# Designing a minibinder for an RNA 2',3'-cyclic phosphodiesterase from Candidatus Thermoplasmatota

Target sequence: MVRLFFALECPGLETEGLPRTYISEKARNYHVTIAFLGERPNSEFEVQRVADVCIGRLPLELEYQKLGAFQKPSNARVLWMGVKSSGIQDLASRVRLVSKSEDRPFLAHVTIARFRKQTNLEDLISKHVDTQFGKGSVSNLILFKSELMRLGAIHTPLYSVDGKGKVEHLI

Starting binder sequence: MDLSDFNKSEKEIFEEAISKLSDKDKKELFELYEDEEFKKNFRIIFILYFDHGPVYLTKKEQKFINKLMDAWDKALDEEDQ

Folding the sequences together gives this model.
């Protein structure tokens, strides 16, 4: 059994408007989670069953804007950034349906940093209400393996799928 | 609690966080965890919260995720000292 998720990489993401003290080392692997699959016995099966969904739904144009916090700006453990894309909701809905993933509402976002203690992010967020953190074109859906360790998650890319439904095995 | 669906490192993380909860919060969590639907959903939400950041959470889920994260932070602070 392997814990799996589908995600998009974040081309063109710019973090220059963010203080370094809010960006953890783990945030260097920026991604937009499309579907969380949980534990599955066969990763190749999972990527093959969604390959056709990607036809005509990639590439996507992504714009990175607006900072958010979980649970709330005054008392946060997570700094996240919104992702705007006209096709991302349709891609996510289809991938989630075919892969029989968890059916919670999809919120297109990228996690920027995690904090070990609740932190007040109000000033940071309010400073950046109109900031654009870049944009880019993403061509592949990636199937990742996830392993949760004491100090965070390790994500290993296993397969990619492009807008023609071509599956590639990654290392 | 039945944590058989977690791998070894996840079990250790979850158990350490639970150990730092008050007796009242442990009792409430254990009672909720007897419900199979809560157990399934809470396990998923715990993993998603650690792996992928904010997701939609019910008030019940948010309550215990926050309590577990507070407990986990305290455990890490004690270890670092």
């Amino acid at each position: 059994m392997v814990r799996l998720f589908f995600a998009l990489e974040c081309p063109g993401l710019e973090t220059e408007g963010l203080p370094r003290t809010y960006i953890s080392e783990k945030a260097r692997n920026y991604h937009v989670t499309i579907a969380f699959l949980g534990e599955r016995p066969n990763s190749e099966f999972e990527v093959q069953r969604v390959a056709d969904v990607c036809i005509g739904r990639l590439p996507l144009e992504l714009e990175y804007q607006k900072l958010g916090a979980f649970q709330k700006p005054s008392n946060a453990r997570v700094l996240w950034m919104g992702v705007k894309s006209s096709g991302i909701q349709d891609l996510a809905s289809r991938v989630r349906l075919v892969s029989k993933s968890e059916d919670r509402p999809f919120l297109a976002h990228v996690t920027i940093a995690r904090f070990r203690k609740q932190t007040n992010l109000e000033d940071l967020i309010s400073k950046h209400v109109d900031t654009q953190f870049g944009k880019g074109s993403v061509s592949n859906l990636i199937l990742f393996k996830s392993e949760l360790m004491r100090l965070g998650a390790i994500h290993t890319p296993l397969y990619s799928v492009d807008g023609k439904g071509k599956v590639e095995h990654l290392i | 609690m039945d944590l058989s669906d977690f791998n070894k490192s996840e079990k250790e993380i979850f158990e350490e966080a639970i150990s730092k909860l008050s007796d009242k919060d442990k009792k409430e969590l254990f009672e909720l965890y007897e419900d199979e639907e809560f157990k399934k959903n809470f396990r998923i939400i715990f993993i998603l919260y650690f792996d992928h950041g904010p997701v939609y959470l019910t008030k019940k889920e948010q309550k215990f995720i926050n309590k577990l994260m507070d407990a986990w932070d305290k455990a890490l602070d004690e270890e670092d000292q």

All structures and binding effects described here are computed, not measured.

## Helices 3 and 4 of the binder

What does H52T do to the starting design, our first parent? In helix 3, H52 rests on target F5 and hydrogen-bonds to H31, T33 and T111. Predicted binding is essentially unchanged, so the parent stays. T52 lies against F5 and T33, suggesting that the histidine's hydrogen bonds are dispensable.

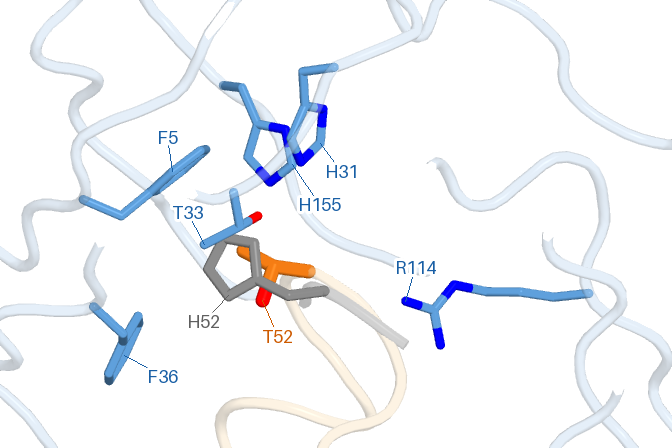
H52T near target F5, H31 and T33, with the old side chain gray, the new one orange and target residues blue. Each close-up shows one of several predicted models, with close polar atoms joined by dashes; only those that persist from model to model count as bonds in the text.

How does D73G fare, given that this helix 4 aspartate pairs with target R77 and leans on R116? It leaves predicted binding about level and is not kept. Glycine only grazes R116, so the salt bridge seems to contribute little.

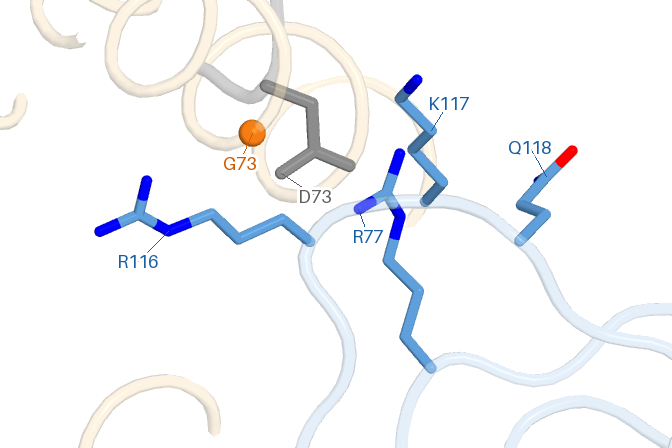
D73G beside target R77 and R116.

What follows from I47V/E61R/L76S? Binder I47 contacts target R3 and F36, E61 pairs with R104, and L76 lies against R116 and R150. This mutant is predicted to diminish binding sharply and is discarded. No reliable bound arrangement emerges. Charge reversal opposite R104 could be responsible, as could lost packing.

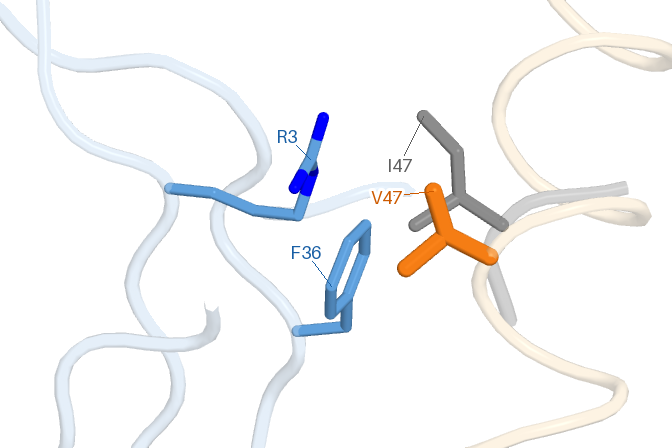
I47V with target R3 and F36.

How does N66I/L76K compare? Both mutations fall in helix 4, where N66 hydrogen-bonds to target Q71 and L76 meets R116 and R150. Predicted binding hardly moves, and the parent remains. I66 rests on F70 and Q71, while K76 finds no lasting partner. New packing may offset the losses, or neither original residue matters much.

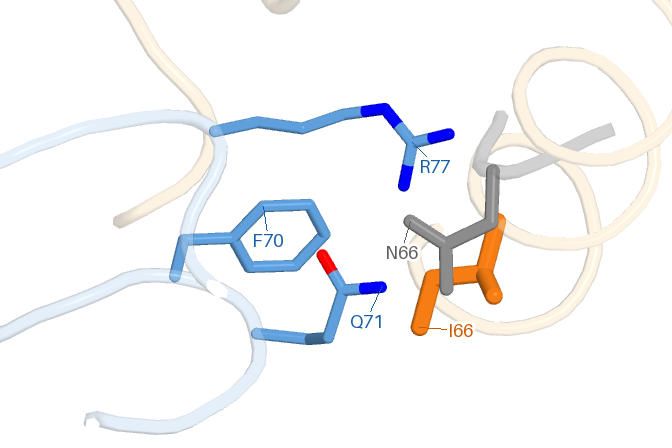
N66I near target F70 and Q71.

What about D51Q/D73E/L76Q? Binder D51 hydrogen-bonds to target S146, D73 pairs with R77, and L76 touches R116 and R150. The combination is predicted to diminish binding and is dropped. Its placement on the target is too uncertain for contacts to explain why.

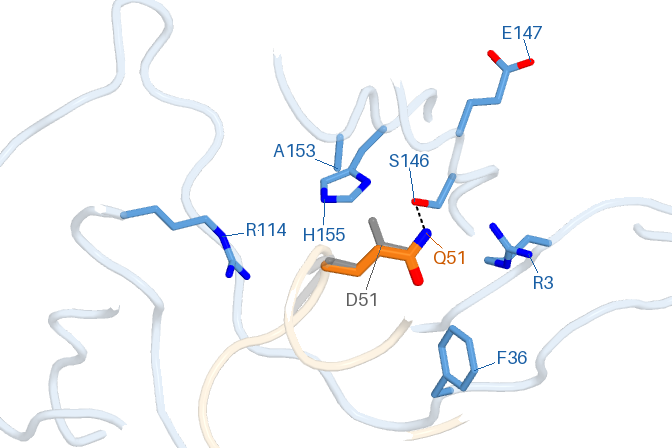
D51Q near target S146, A153 and H155.

## Helix 3, the following loop and their neighbors

What happens with F50M/P54Y? Binder F50 touches target L148 and bonds through its backbone to R114, while P54, in the loop, sits against F70, V78, W80 and H109. The pair is predicted to boost binding and becomes the parent. M50 preserves the phenylalanine's contacts, and Y54 meets F70, L107 and H109. A broad ring may suit that largely hydrophobic patch, though either mutation could supply the gain.

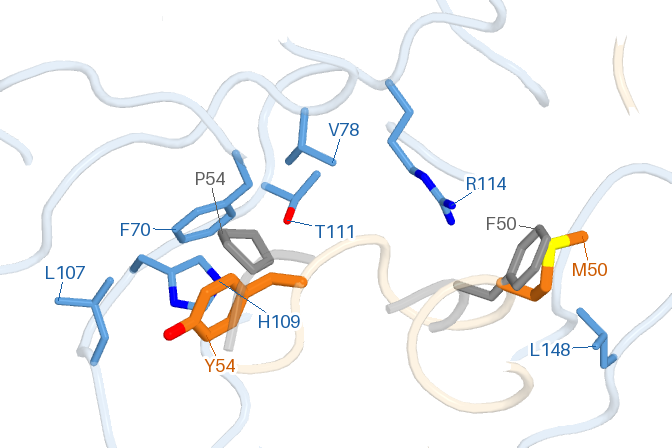
F50M and P54Y with target F70, L107, H109, R114 and L148.

How does this parent respond to D51N/M69Q? Its D51 hydrogen-bonds to target S146 and H155 and touches A153, while M69 in helix 4 lies along R77. The mutations are predicted to diminish binding and are set aside. N51 retains S146 and A153 but loses H155, and Q69 still meets R77. Giving up a hydrogen bond without adding packing may hurt, as may a more polar residue at 69.

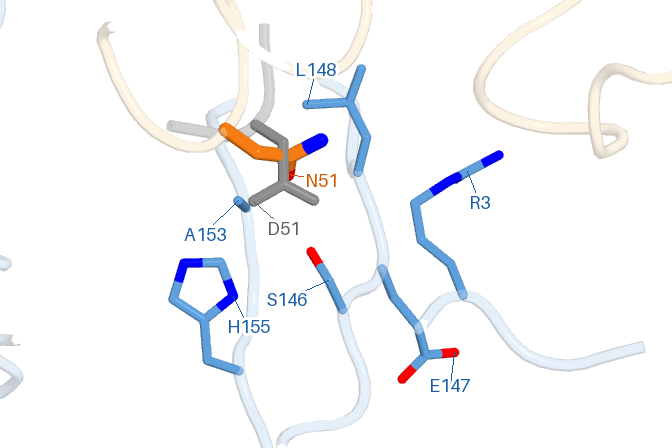
D51N beside target S146, A153 and H155.

What is the effect of Y56P/W72R? Loop residue Y56 touches target P105 and makes a backbone hydrogen bond to R104, and W72 in helix 4 rests on R150. Binding is predicted to diminish, so the parent stands. P56 keeps both contacts, while R72 trades packing for a hydrogen bond to R150's backbone. Losing tryptophan's flat surface may be costly, or proline may strain the loop.

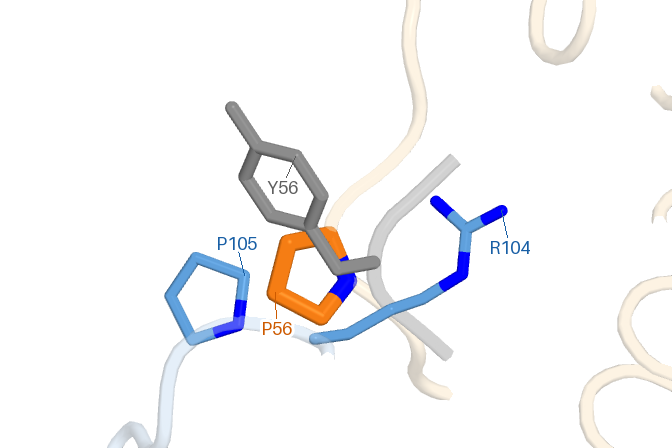
Y56P with target R104 and P105.

Where does D51M/Q62E lead? Binder D51 engages target S146, A153 and H155, whereas Q62 in helix 4 only brushes Q71. This mutant is predicted to boost binding and takes over as parent. M51 nestles among R3, S146, E147, L148 and A153, and E62 lies against F70 and Q71. Methionine's flexible, nonpolar chain plausibly fills this site well enough to outweigh the lost hydrogen bonds, although E62 may share the credit.

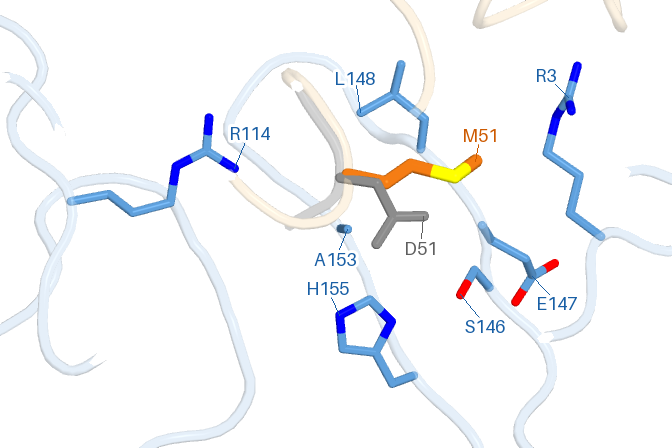
D51M among target R3, S146, E147, L148 and A153.

What does H52I do now that the binder's histidine rests on target F5 and F36? It is predicted to diminish binding and is not adopted. I52 touches F5 and makes a backbone hydrogen bond to R114 but misses F36, which binder Y54 also leaves. Poorer coverage of that aromatic ring may explain the decline.

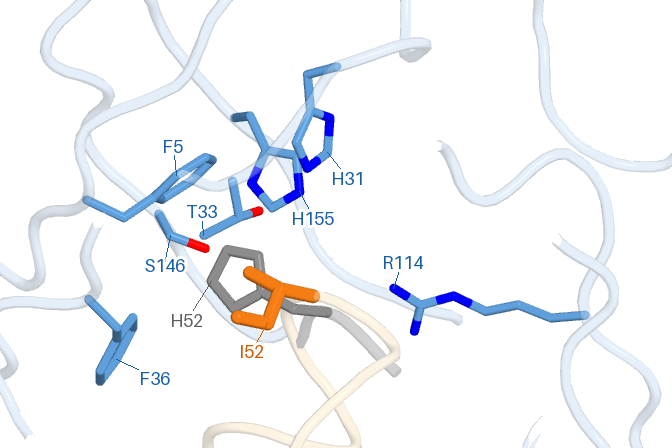
H52I near target F5, F36 and R114.

How does M50R/Y54R turn out? Binder M50 contacts target L148 and R114, while Y54 now lies against F36, E102 and R104. The mutant is predicted to diminish binding greatly and is rejected. R50 keeps the old contacts but brings positive charge close to R114, and R54 shifts to W80, L107 and H109. Repulsion and a charge on a largely hydrophobic patch are both plausible causes.

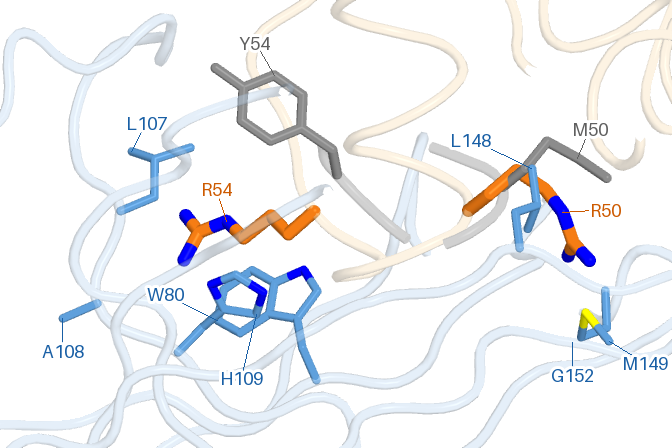
M50R and Y54R with target W80, L107, H109 and L148.

What comes of S9K/I44F/L48S? In helix 1, S9 hydrogen-bonds to the backbone of target L148; in helix 3, I44 has no consistent partner and L48 touches F36. Together the mutations are predicted to boost binding, and all carry forward. F44 reaches F36 and E102, while K9 and S48 only skim L148 and F36, respectively. Aromatic packing on F36 is a likely contributor, though F44 is never tested alone.

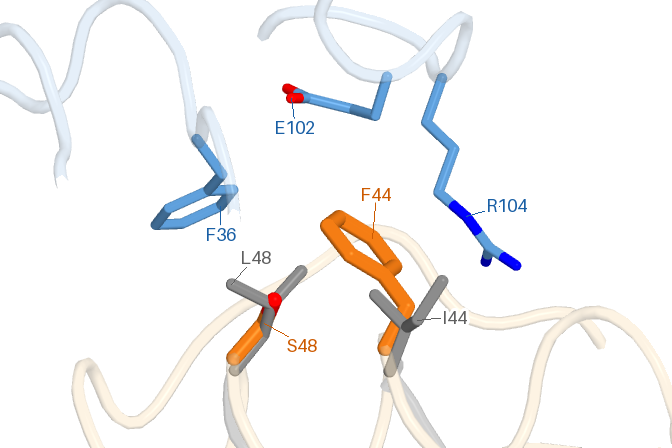
I44F and L48S near target F36 and E102.

What does H52I do in this parent, where the histidine again contacts target F5 and F36? This time it is predicted to boost binding, and it is kept. I52 fits against F5, T33 and F36, and binder I47, S48 and M51 also settle onto F36. The smaller residue at 48 or the ring at 44 may allow this closer fit. The same mutation can evidently have opposite effects in different surroundings.

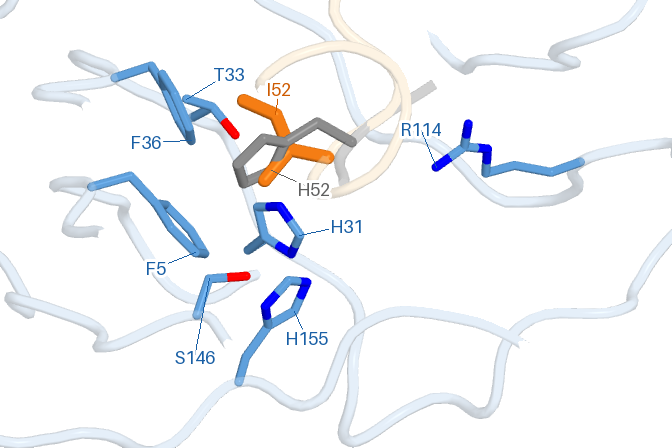
H52I with target F5, T33 and F36.

## Around the target's basic loops

How does S48Q/M69K/D77T behave? Binder S48 touches target F36, M69 lies along target R77, and binder D77 forms salt bridges with R116 and K117. A steep drop in binding is predicted, so the parent is retained. Q48 and K69 keep their partners, but T77 loses the salt bridges and binder I47 slips off F36. Removing an acid and adding a lysine probably suits this positive surface poorly, and the larger Q48 may crowd F36.

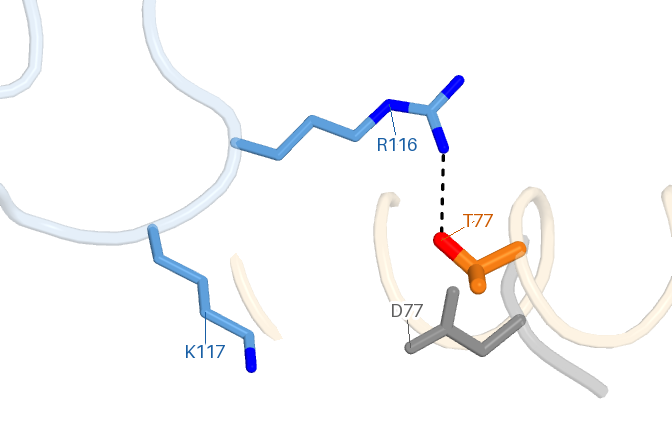
D77T beside target R116 and K117.

What does the extra methylene of D73E change? Binder D73 now pairs with target R116 and K117. Predicted binding stays much the same, and the aspartate remains. E73 bridges to R77 and K117 while resting on R116. Together with the glycine mutant, this suggests a tolerant position.

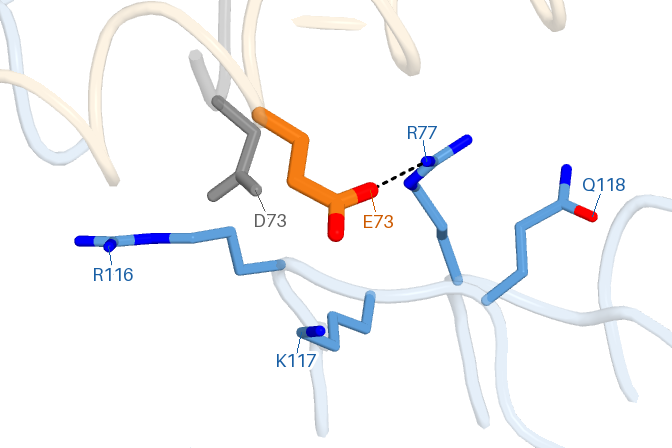
D73E among target R77, R116 and K117.

What about I45D, at a helix 3 residue that only grazes target R104? This single mutation is predicted to diminish binding severely and is not kept. D45 forms a salt bridge with R104, but binder E61 loses its own, and Y56 loses its backbone hydrogen bond to that arginine. The new acid may draw R104 away from its partners, or isoleucine may support the binder's fold.

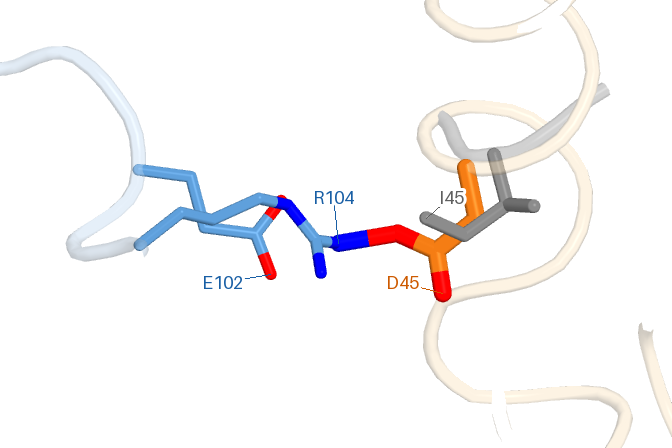
I45D near target E102 and R104.

## The whole interface

The best design carries S9K/I44F/L48S/F50M/D51M/H52I/P54Y/Q62E. It is predicted to bind far better than the starting design, with a confidently modelled interface.

Best binder sequence: MDLSDFNKKEKEIFEEAISKLSDKDKKELFELYEDEEFKKNFRFIFISYMMIGYVYLTKKEEKFINKLMDAWDKALDEEDQ

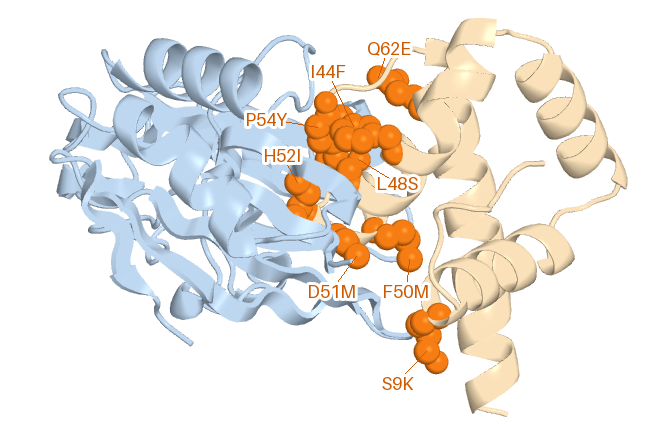
The final complex, with the target pale blue, the binder pale orange and side chains that differ from the start as orange spheres.

The predictions favor a largely nonpolar helix 3 covering target F5, F36 and L148. That means an aromatic residue at binder position 44, isoleucine at 47, methionines at 50 and 51, and isoleucine at 52, which helps only in the background containing F44 and the small S48. Tyrosine at 54 is part of a favored pair but lacks a steady target contact in the final model. Most of these preferences come from combined mutations, so individual credit is uncertain.

Around this center, the predictions favor keeping acids opposite the target's basic residues, notably binder E61 at R104 and D77 at R116 and K117. They also favor retaining binder M69 and W72 against target R77 and R150. Position 73 appears forgiving.

The changes to avoid, on these predictions, are added positive charge near target R77, R104 or R114, asparagine or glutamine at binder position 51, and aspartate at 45, where a new salt bridge comes at the expense of existing contacts.